# Mutations at the interface of a minibinder with CheA

The binder covers a patch of short helices and loops on the chemotaxis protein CheA from Rothia, where aromatic and other nonpolar side chains lie among aspartates, serines and lysines. The 76-residue minibinder meets this surface mainly through its second and third helices. All structures and binding effects described here are computed, and none has been measured.

Target sequence: MTAENKGFSRRKLLKAGAVGVPTAGLLAFGSTLVTAAPANAISTDGWWGSETSAGFQRFMNAVMGANLVVDGVISSQDAAMQTWCPGIVGGWEWVPYYQATGSPTITYMHKWLGNKATNGKFSPTDIASLQKHYGVSVDGSLDGPSQTIKALQNEINQWV

Starting binder: QELKLSEEERRAIREEIKRYLASLPLSEANYKKFKAAMGRVIIAQDDPDIGMLLVHIFAEFLEEFKRRYEELKRQQ

Predicted complex (target, then binder):
Amino acid sequence: MTAENKGFSRRKLLKAGAVGVPTAGLLAFGSTLVTAAPANAISTDGWWGSETSAGFQRFMNAVMGANLVVDGVISSQDAAMQTWCPGIVGGWEWVPYYQATGSPTITYMHKWLGNKATNGKFSPTDIASLQKHYGVSVDGSLDGPSQTIKALQNEINQWV
Amino acid sequence: QELKLSEEERRAIREEIKRYLASLPLSEANYKKFKAAMGRVIIAQDDPDIGMLLVHIFAEFLEEFKRRYEELKRQQ
């Protein structure tokens, strides 16, 4: 929020509290300005690789207090999702559906977007929520290159 | 899946998809229309587990439709 509200941005803190993870104190340092590129800046080309997975893990740590291991791998995801994610080209572990156990990274994505899912498994519902979050066309697909992925990459760079 | 979809419901969904695809000319444009239509059905589901079941069902038909239109393209 604004600098005069940094200790307690009532609207920002209430939204973070509503999703159950108070991260406002950390967010106040880097939330609104800019701009020296952070040491961990990632490409913003609309293709999700391991660099984007690591950036997203840092982003969840920064905005959700997630304490994720930043290893650039979103673990144990249902390989059938690849049909709807041609923009994802790396940084994900795809397994047959009966082996998919989910990822804590995606559990925090669910919470960040306000989705009902808690199982840490990426679904077209998460894609739709990302698309709504960034104000782009909501079709449940992350095409390659993806405007949704590009917008996420740009937001990641504002926080890490 | 007493909390998801029964075998009978899954079969009915598959048969409906077969009828729909039989009505579409084989083309890249119709592949894209089919994929977009199925994506919208998936994201309209309140239960994400049902959404993922549909992801699996629809992916089968998407791959087969793509295989068929690519085969038709080679004949031209």

Initially, binder residues Lys35, Ile42, Val55, Phe58 and Leu62 gather around target Trp84. Each trial mutates the incumbent, meaning the best binder so far.

## Helix 3 beside target Thr83

Trial 1 makes Ala59Met, at an alanine that only grazes target Thr83 and Trp84. The mutation leaves predicted binding essentially where it was, and is not kept. Methionine rests against target Ala80, but binder Val55 loses target Met81 and binder Phe58 loses target Trp84, so gains and losses may cancel.

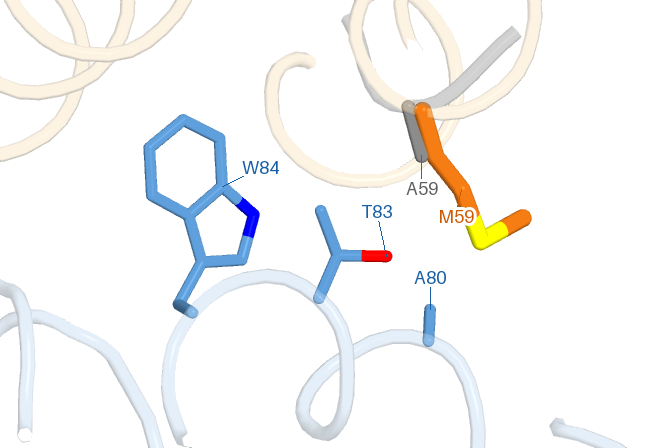
Ala59Met beside target Ala80, Thr83 and Trp84, with the old side chain gray, the new one orange and target residues blue. Dashes in these pictures mark polar contacts in a single prediction; the discussion ignores those that don't recur across predictions.

## Helix 2 near target Val138

Trial 2 introduces Arg40Lys, where the arginine brushes target Val138. In this variant, predicted recognition of the target is intact but no better, and the incumbent stands. Lysine keeps the positive charge and only skims target Asp139, which suggests that neither side chain contributes much.

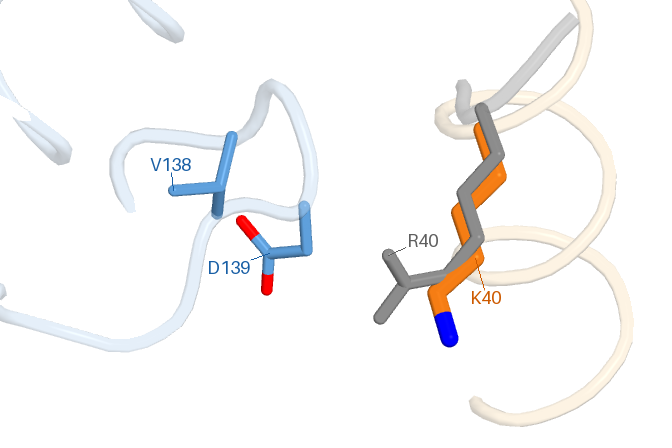
Arg40Lys with target Val138 and Asp139.

Trial 3 replaces the same lightly engaged arginine through Arg40Tyr. Modelled binding resembles that of the incumbent, so Arg40 stays. The pose shifts, and tyrosine lies against target Ala16, Val19 and Asp139. Why these added contacts bring no benefit is unclear.

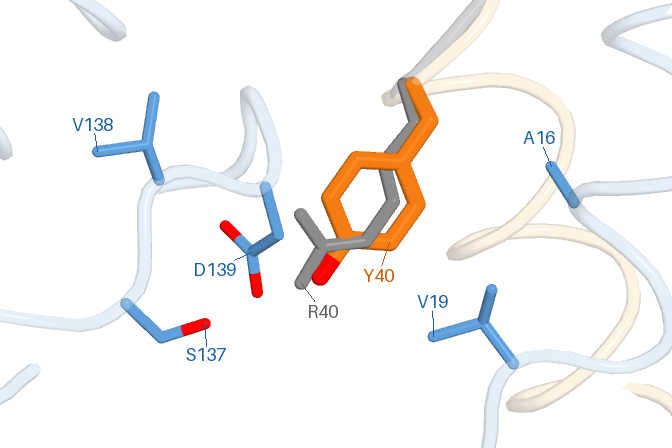
Arg40Tyr, with the old binder laid onto the new pose, near target Ala16, Val19, Val138 and Asp139.

## The surface around target Trp84

Trial 4 tests Val55Trp in helix 3, where valine nestles among target Ala80, Met81, Trp84 and Pro124. Introduced into the binder, the mutation severely compromises predicted affinity and is discarded. The variant cannot be placed reliably on the target, so its contacts are unknown. The bulky indole ring probably exceeds the room in this nonpolar site.

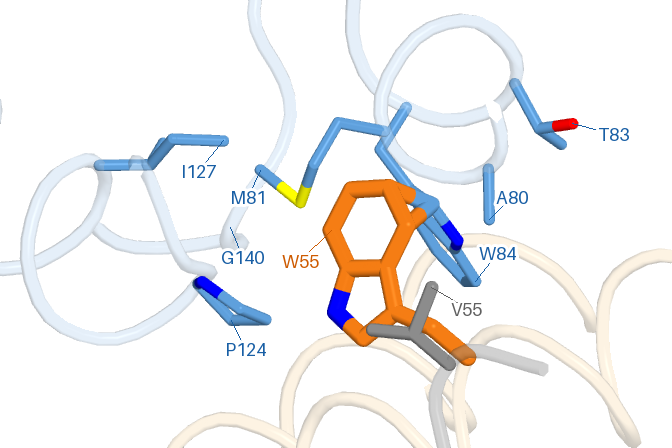
Val55Trp among target residues including Ala80, Met81, Trp84 and Pro124.

Trial 5 makes Gly39Ala in helix 2, at a glycine in marginal contact with target Trp84 and Asp139. Computed affinity is greatly improved over the incumbent, and Ala39 is carried forward. Alanine lightly touches those residues as well as target Pro124 and Gly140. Its methyl group may fill a small gap and steady the helix, since alanine favors helical structure more than glycine does.

Contacts also change elsewhere. Binder Asp49 gains a hydrogen bond to target Asn119, and binder Leu53 meets target Tyr97. Binder Met52 trades target Asp78 and Met81 for Lys121, while binder His56 loses its hydrogen bond to target Asp78. Part of the benefit may therefore come from a change in overall fit.

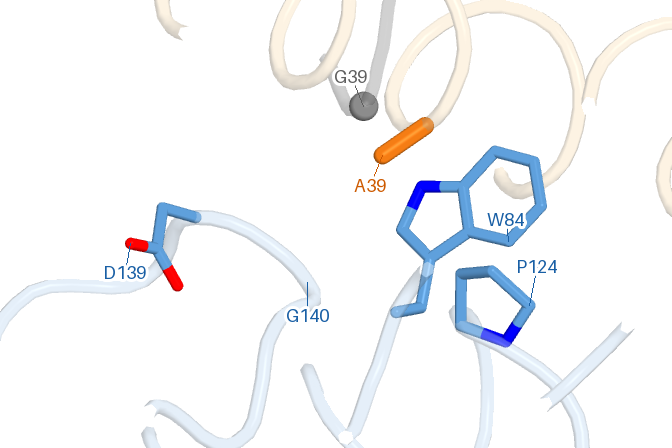
Gly39Ala with target Trp84, Pro124, Asp139 and Gly140.

## Helix 3 along target Lys121 and Tyr97

Trial 6 introduces Met52Phe, where methionine now lies against target Lys121 and Ser123. Given this mutation, binding is expected to be about the same, and Met52 remains. The ring keeps both contacts and adds target Ala117 and Asn119, while binder Pro48 reaches target Lys116. Loss of the hydrogen bond between binder Asp49 and target Asn119 may offset the extra packing.

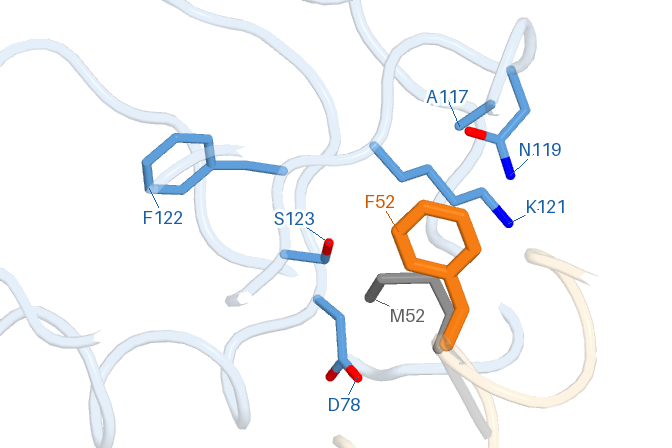
Met52Phe near target Ala117, Asn119, Lys121 and Ser123.

Trial 7 makes His56Asn, at a histidine resting on target Tyr97. The mutation pushes predicted binding upward and joins the incumbent. Asparagine retains that contact, touches target Ala80 and forms a hydrogen bond with target Asp78. Binder Gln1, Met52 and Ala59 gain contacts with target Tyr98, Asp78 and Thr83, respectively, although binder Asp49 loses its bond to target Asn119. A smaller polar side chain may let helix 3 settle more comfortably than the histidine ring allows.

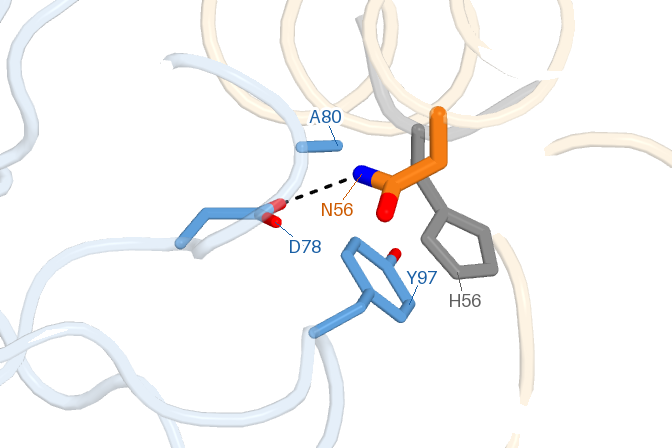
His56Asn with target Asp78, Ala80 and Tyr97.

## Helix 2 across target Thr83 and Trp84

Trial 8 combines Lys35Arg with Lys73Ala. Binder Lys35 hydrogen-bonds to the backbone of target Thr83 and leans on Trp84, whereas binder Lys73, in helix 3, has no lasting target contact. In the double variant, predicted recognition is about unchanged, and the pair is not adopted.

Arginine preserves the lysine's interactions. It adds packing against target Thr83, a backbone hydrogen bond with Trp84, a hydrogen bond to Ser141 and a salt bridge with Asp143. Binder Ala73 remains unengaged. Binder Ile43 gains target Thr125, but binder Gln1 and Leu3 lose their hold on the target's Tyr97–Tyr98 patch, so the effects are hard to separate.

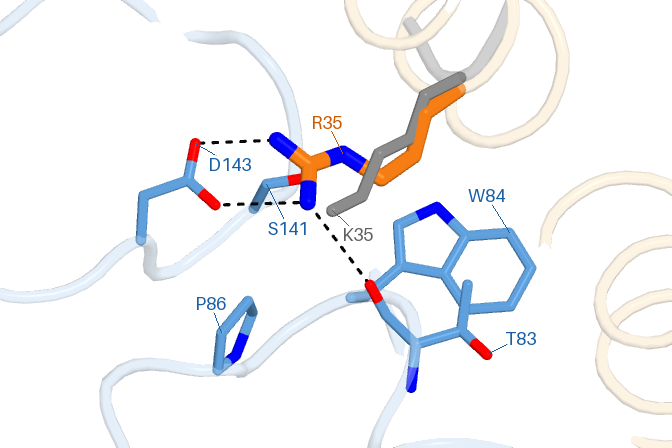
Lys35Arg in the double variant, with target Thr83, Trp84, Ser141 and Asp143.

Trial 9 isolates Lys35Arg, again replacing the lysine at target Thr83 and Trp84. Computed binding by this variant roughly matches that of the incumbent, which is retained. Arginine forms the same hydrogen bonds and salt bridge, and binder Ile43 again meets target Thr125, while binder Ala59 loses target Thr83. The polar bonds may only repay the cost of stripping water from the groups involved.

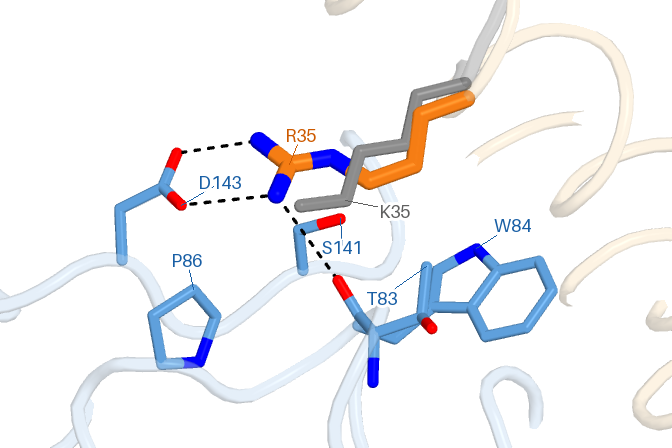
Lys35Arg alone, with target Thr83, Trp84, Ser141 and Asp143.

Trial 10 tests Ile42Val, shortening a side chain that sits against target Trp84 and Pro124. Once introduced, the mutation gives a conserved predicted affinity, and Ile42 stays. Valine reaches only the proline. Binder Lys35 engages target Thr83 and Trp84 more fully as binder Ala59 loses both, so the interface appears to compensate by redistributing contacts.

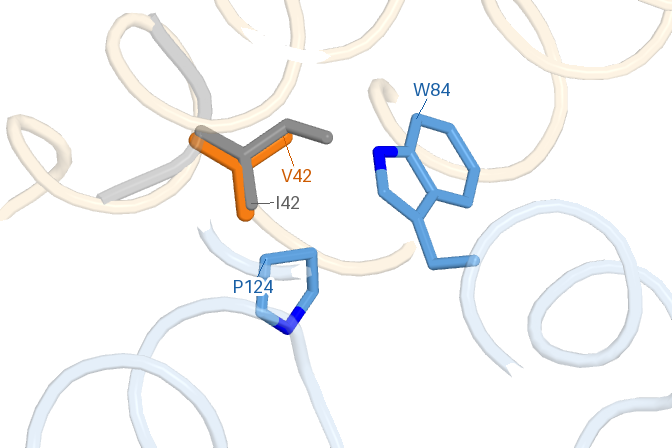
Ile42Val with target Trp84 and Pro124.

Trial 11 pairs Lys35Arg with Met38Ala. The lysine contacts target Thr83 and Trp84, while the methionine, a turn along helix 2, scarcely reaches that tryptophan. Modelled affinity is improved over the incumbent, and both mutations are carried forward.

Arginine repeats its polar network, including target Ser141 and Asp143, and alanine only grazes target Trp84. As before, binder Ile43 gains target Thr125 and binder Ala59 loses target Thr83. Because Lys35Arg alone is neutral, Met38Ala appears to matter, either independently or together with arginine. The contacts do not explain how.

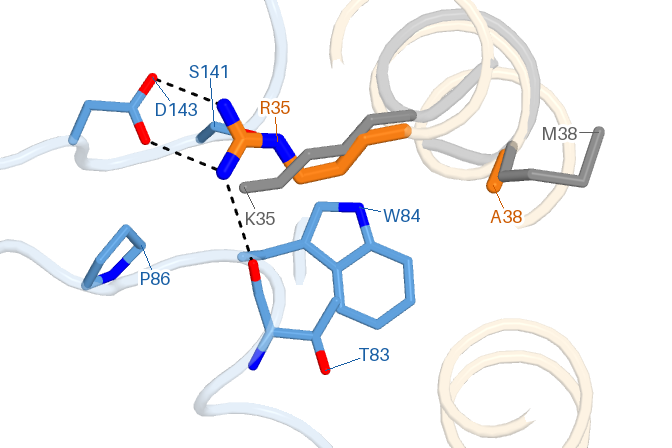
Lys35Arg and Met38Ala with target Thr83, Trp84, Pro86, Ser141 and Asp143.

## The C-terminal end of helix 3

Trial 12 makes Lys73Ala alone, at a lysine with no persistent partner on the target. With this mutation, expected binding is essentially unaltered, and Lys73 remains. Alanine finds no partner either, consistent with a position outside the interface.

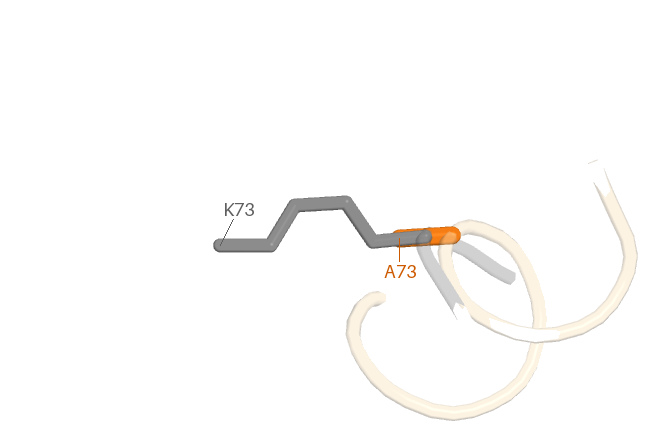
Lys73Ala, with no target residue near enough to be drawn.

## Helix 3 facing target Asp78, Ala80 and Tyr97

Trial 13 introduces Leu53Ala, where leucine lies against target Tyr97. The mutation moves predicted binding neither up nor down appreciably, and is not kept. Alanine only brushes the ring, suggesting that the leucine contact is dispensable.

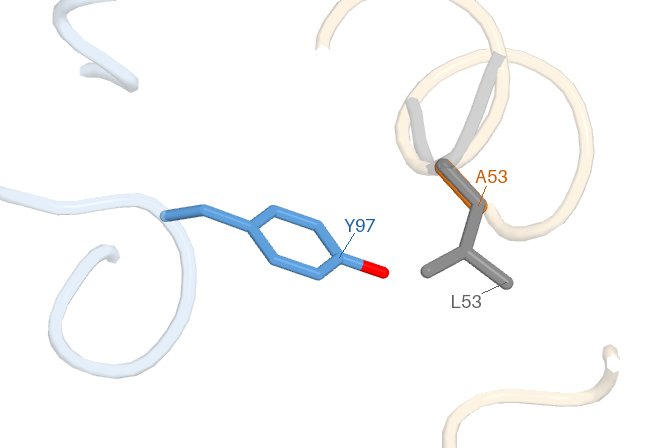
Leu53Ala beside target Tyr97.

Trial 14 tests Val55Ile at the valine surrounded by target Ala80, Met81, Trp84 and Pro124. In this variant, computed recognition is preserved without improvement, so Val55 stays. Isoleucine holds those contacts and adds target Ser123. The site apparently has room for an extra carbon, though not for tryptophan.

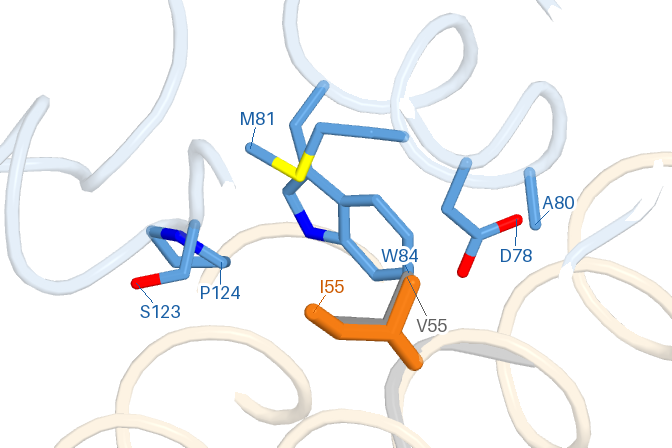
Val55Ile among target Ala80, Met81, Trp84, Ser123 and Pro124.

Trial 15 makes Met52Gln, at a methionine now touching target Asp78 and Lys121. Predicted binding resembles that of the incumbent, which stands. Glutamine hydrogen-bonds to target Asp78 and rests on Tyr97. With phenylalanine also tolerated earlier, this mixed surface seems to accept either polar or nonpolar partners.

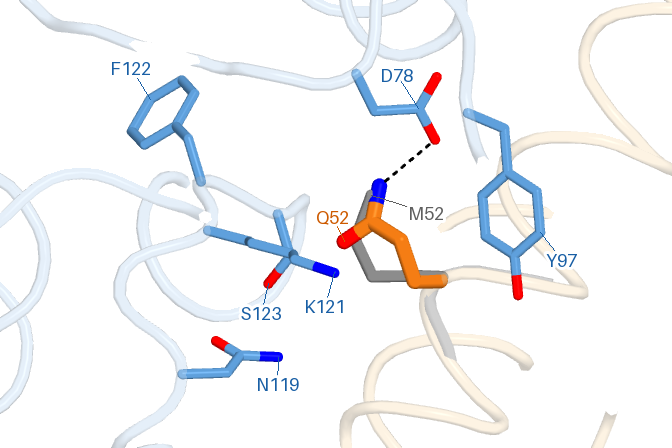
Met52Gln near target Asp78, Tyr97 and Lys121.

Trial 16 introduces Asn56Asp, where asparagine hydrogen-bonds to target Asp78 and touches Ala80 and Tyr97. In the binder, this mutation gives a modelled affinity that is about conserved, and Asn56 is retained. Aspartate keeps the tyrosine contact but loses the hydrogen bond and places a negative charge near target Asp78. This tolerance suggests that asparagine's advantage over histidine owes more to size or shape than to that bond.

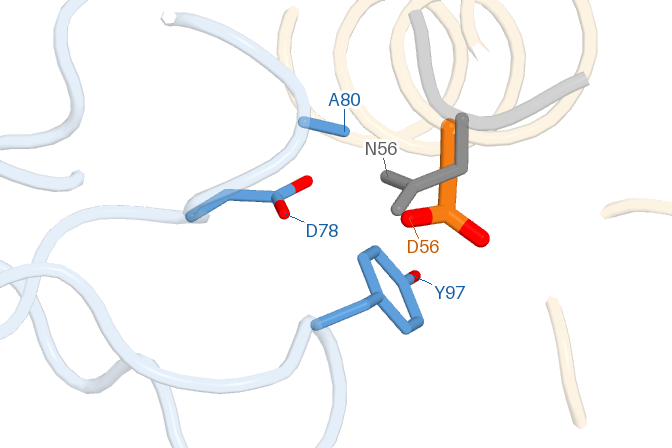
Asn56Asp with target Asp78, Ala80 and Tyr97.

## The interface as a whole

The best design carries Lys35Arg, Met38Ala, Gly39Ala and His56Asn. It is predicted to bind far better than the starting binder, and its interface is modelled with confidence.

Final binder: QELKLSEEERRAIREEIKRYLASLPLSEANYKKFRAAAARVIIAQDDPDIGMLLVNIFAEFLEEFKRRYEELKRQQ

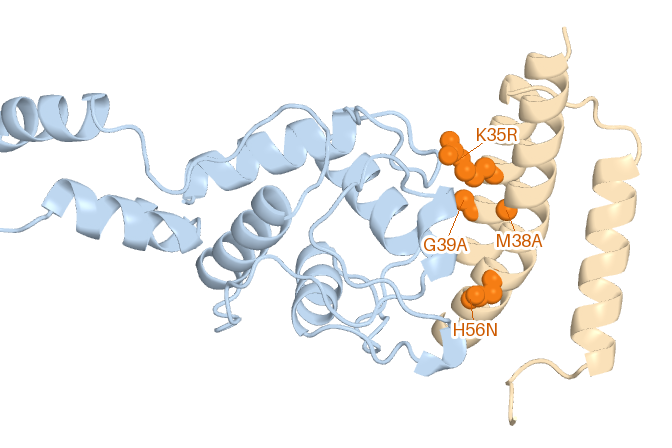
The final complex, with the target pale blue, the binder pale orange and side chains that differ from the start as orange spheres.

The predictions favor a nonpolar binder face over target Ala80, Met81, Trp84 and Pro124, supplied by binder Ile42, Ile43, Val55, Phe58, Ala59 and Leu62. On the binder, they prefer alanine to glycine at 39, a compact branched side chain such as valine or isoleucine at 55, and a small polar residue at 56. Arginine at 35, reaching target Ser141 and Asp143, is favored in company with alanine at 38.

Around this face, binder Asp46 forms a salt bridge with target Lys116 and binder Glu63 hydrogen-bonds to target Thr83, although neither is tested by mutation. Binder positions 40, 42, 52, 53, 59 and 73 tolerate the substitutions tried. The predictions argue most strongly against a bulky ring like tryptophan's at 55, and they caution against assuming that extra contacts alone strengthen binding.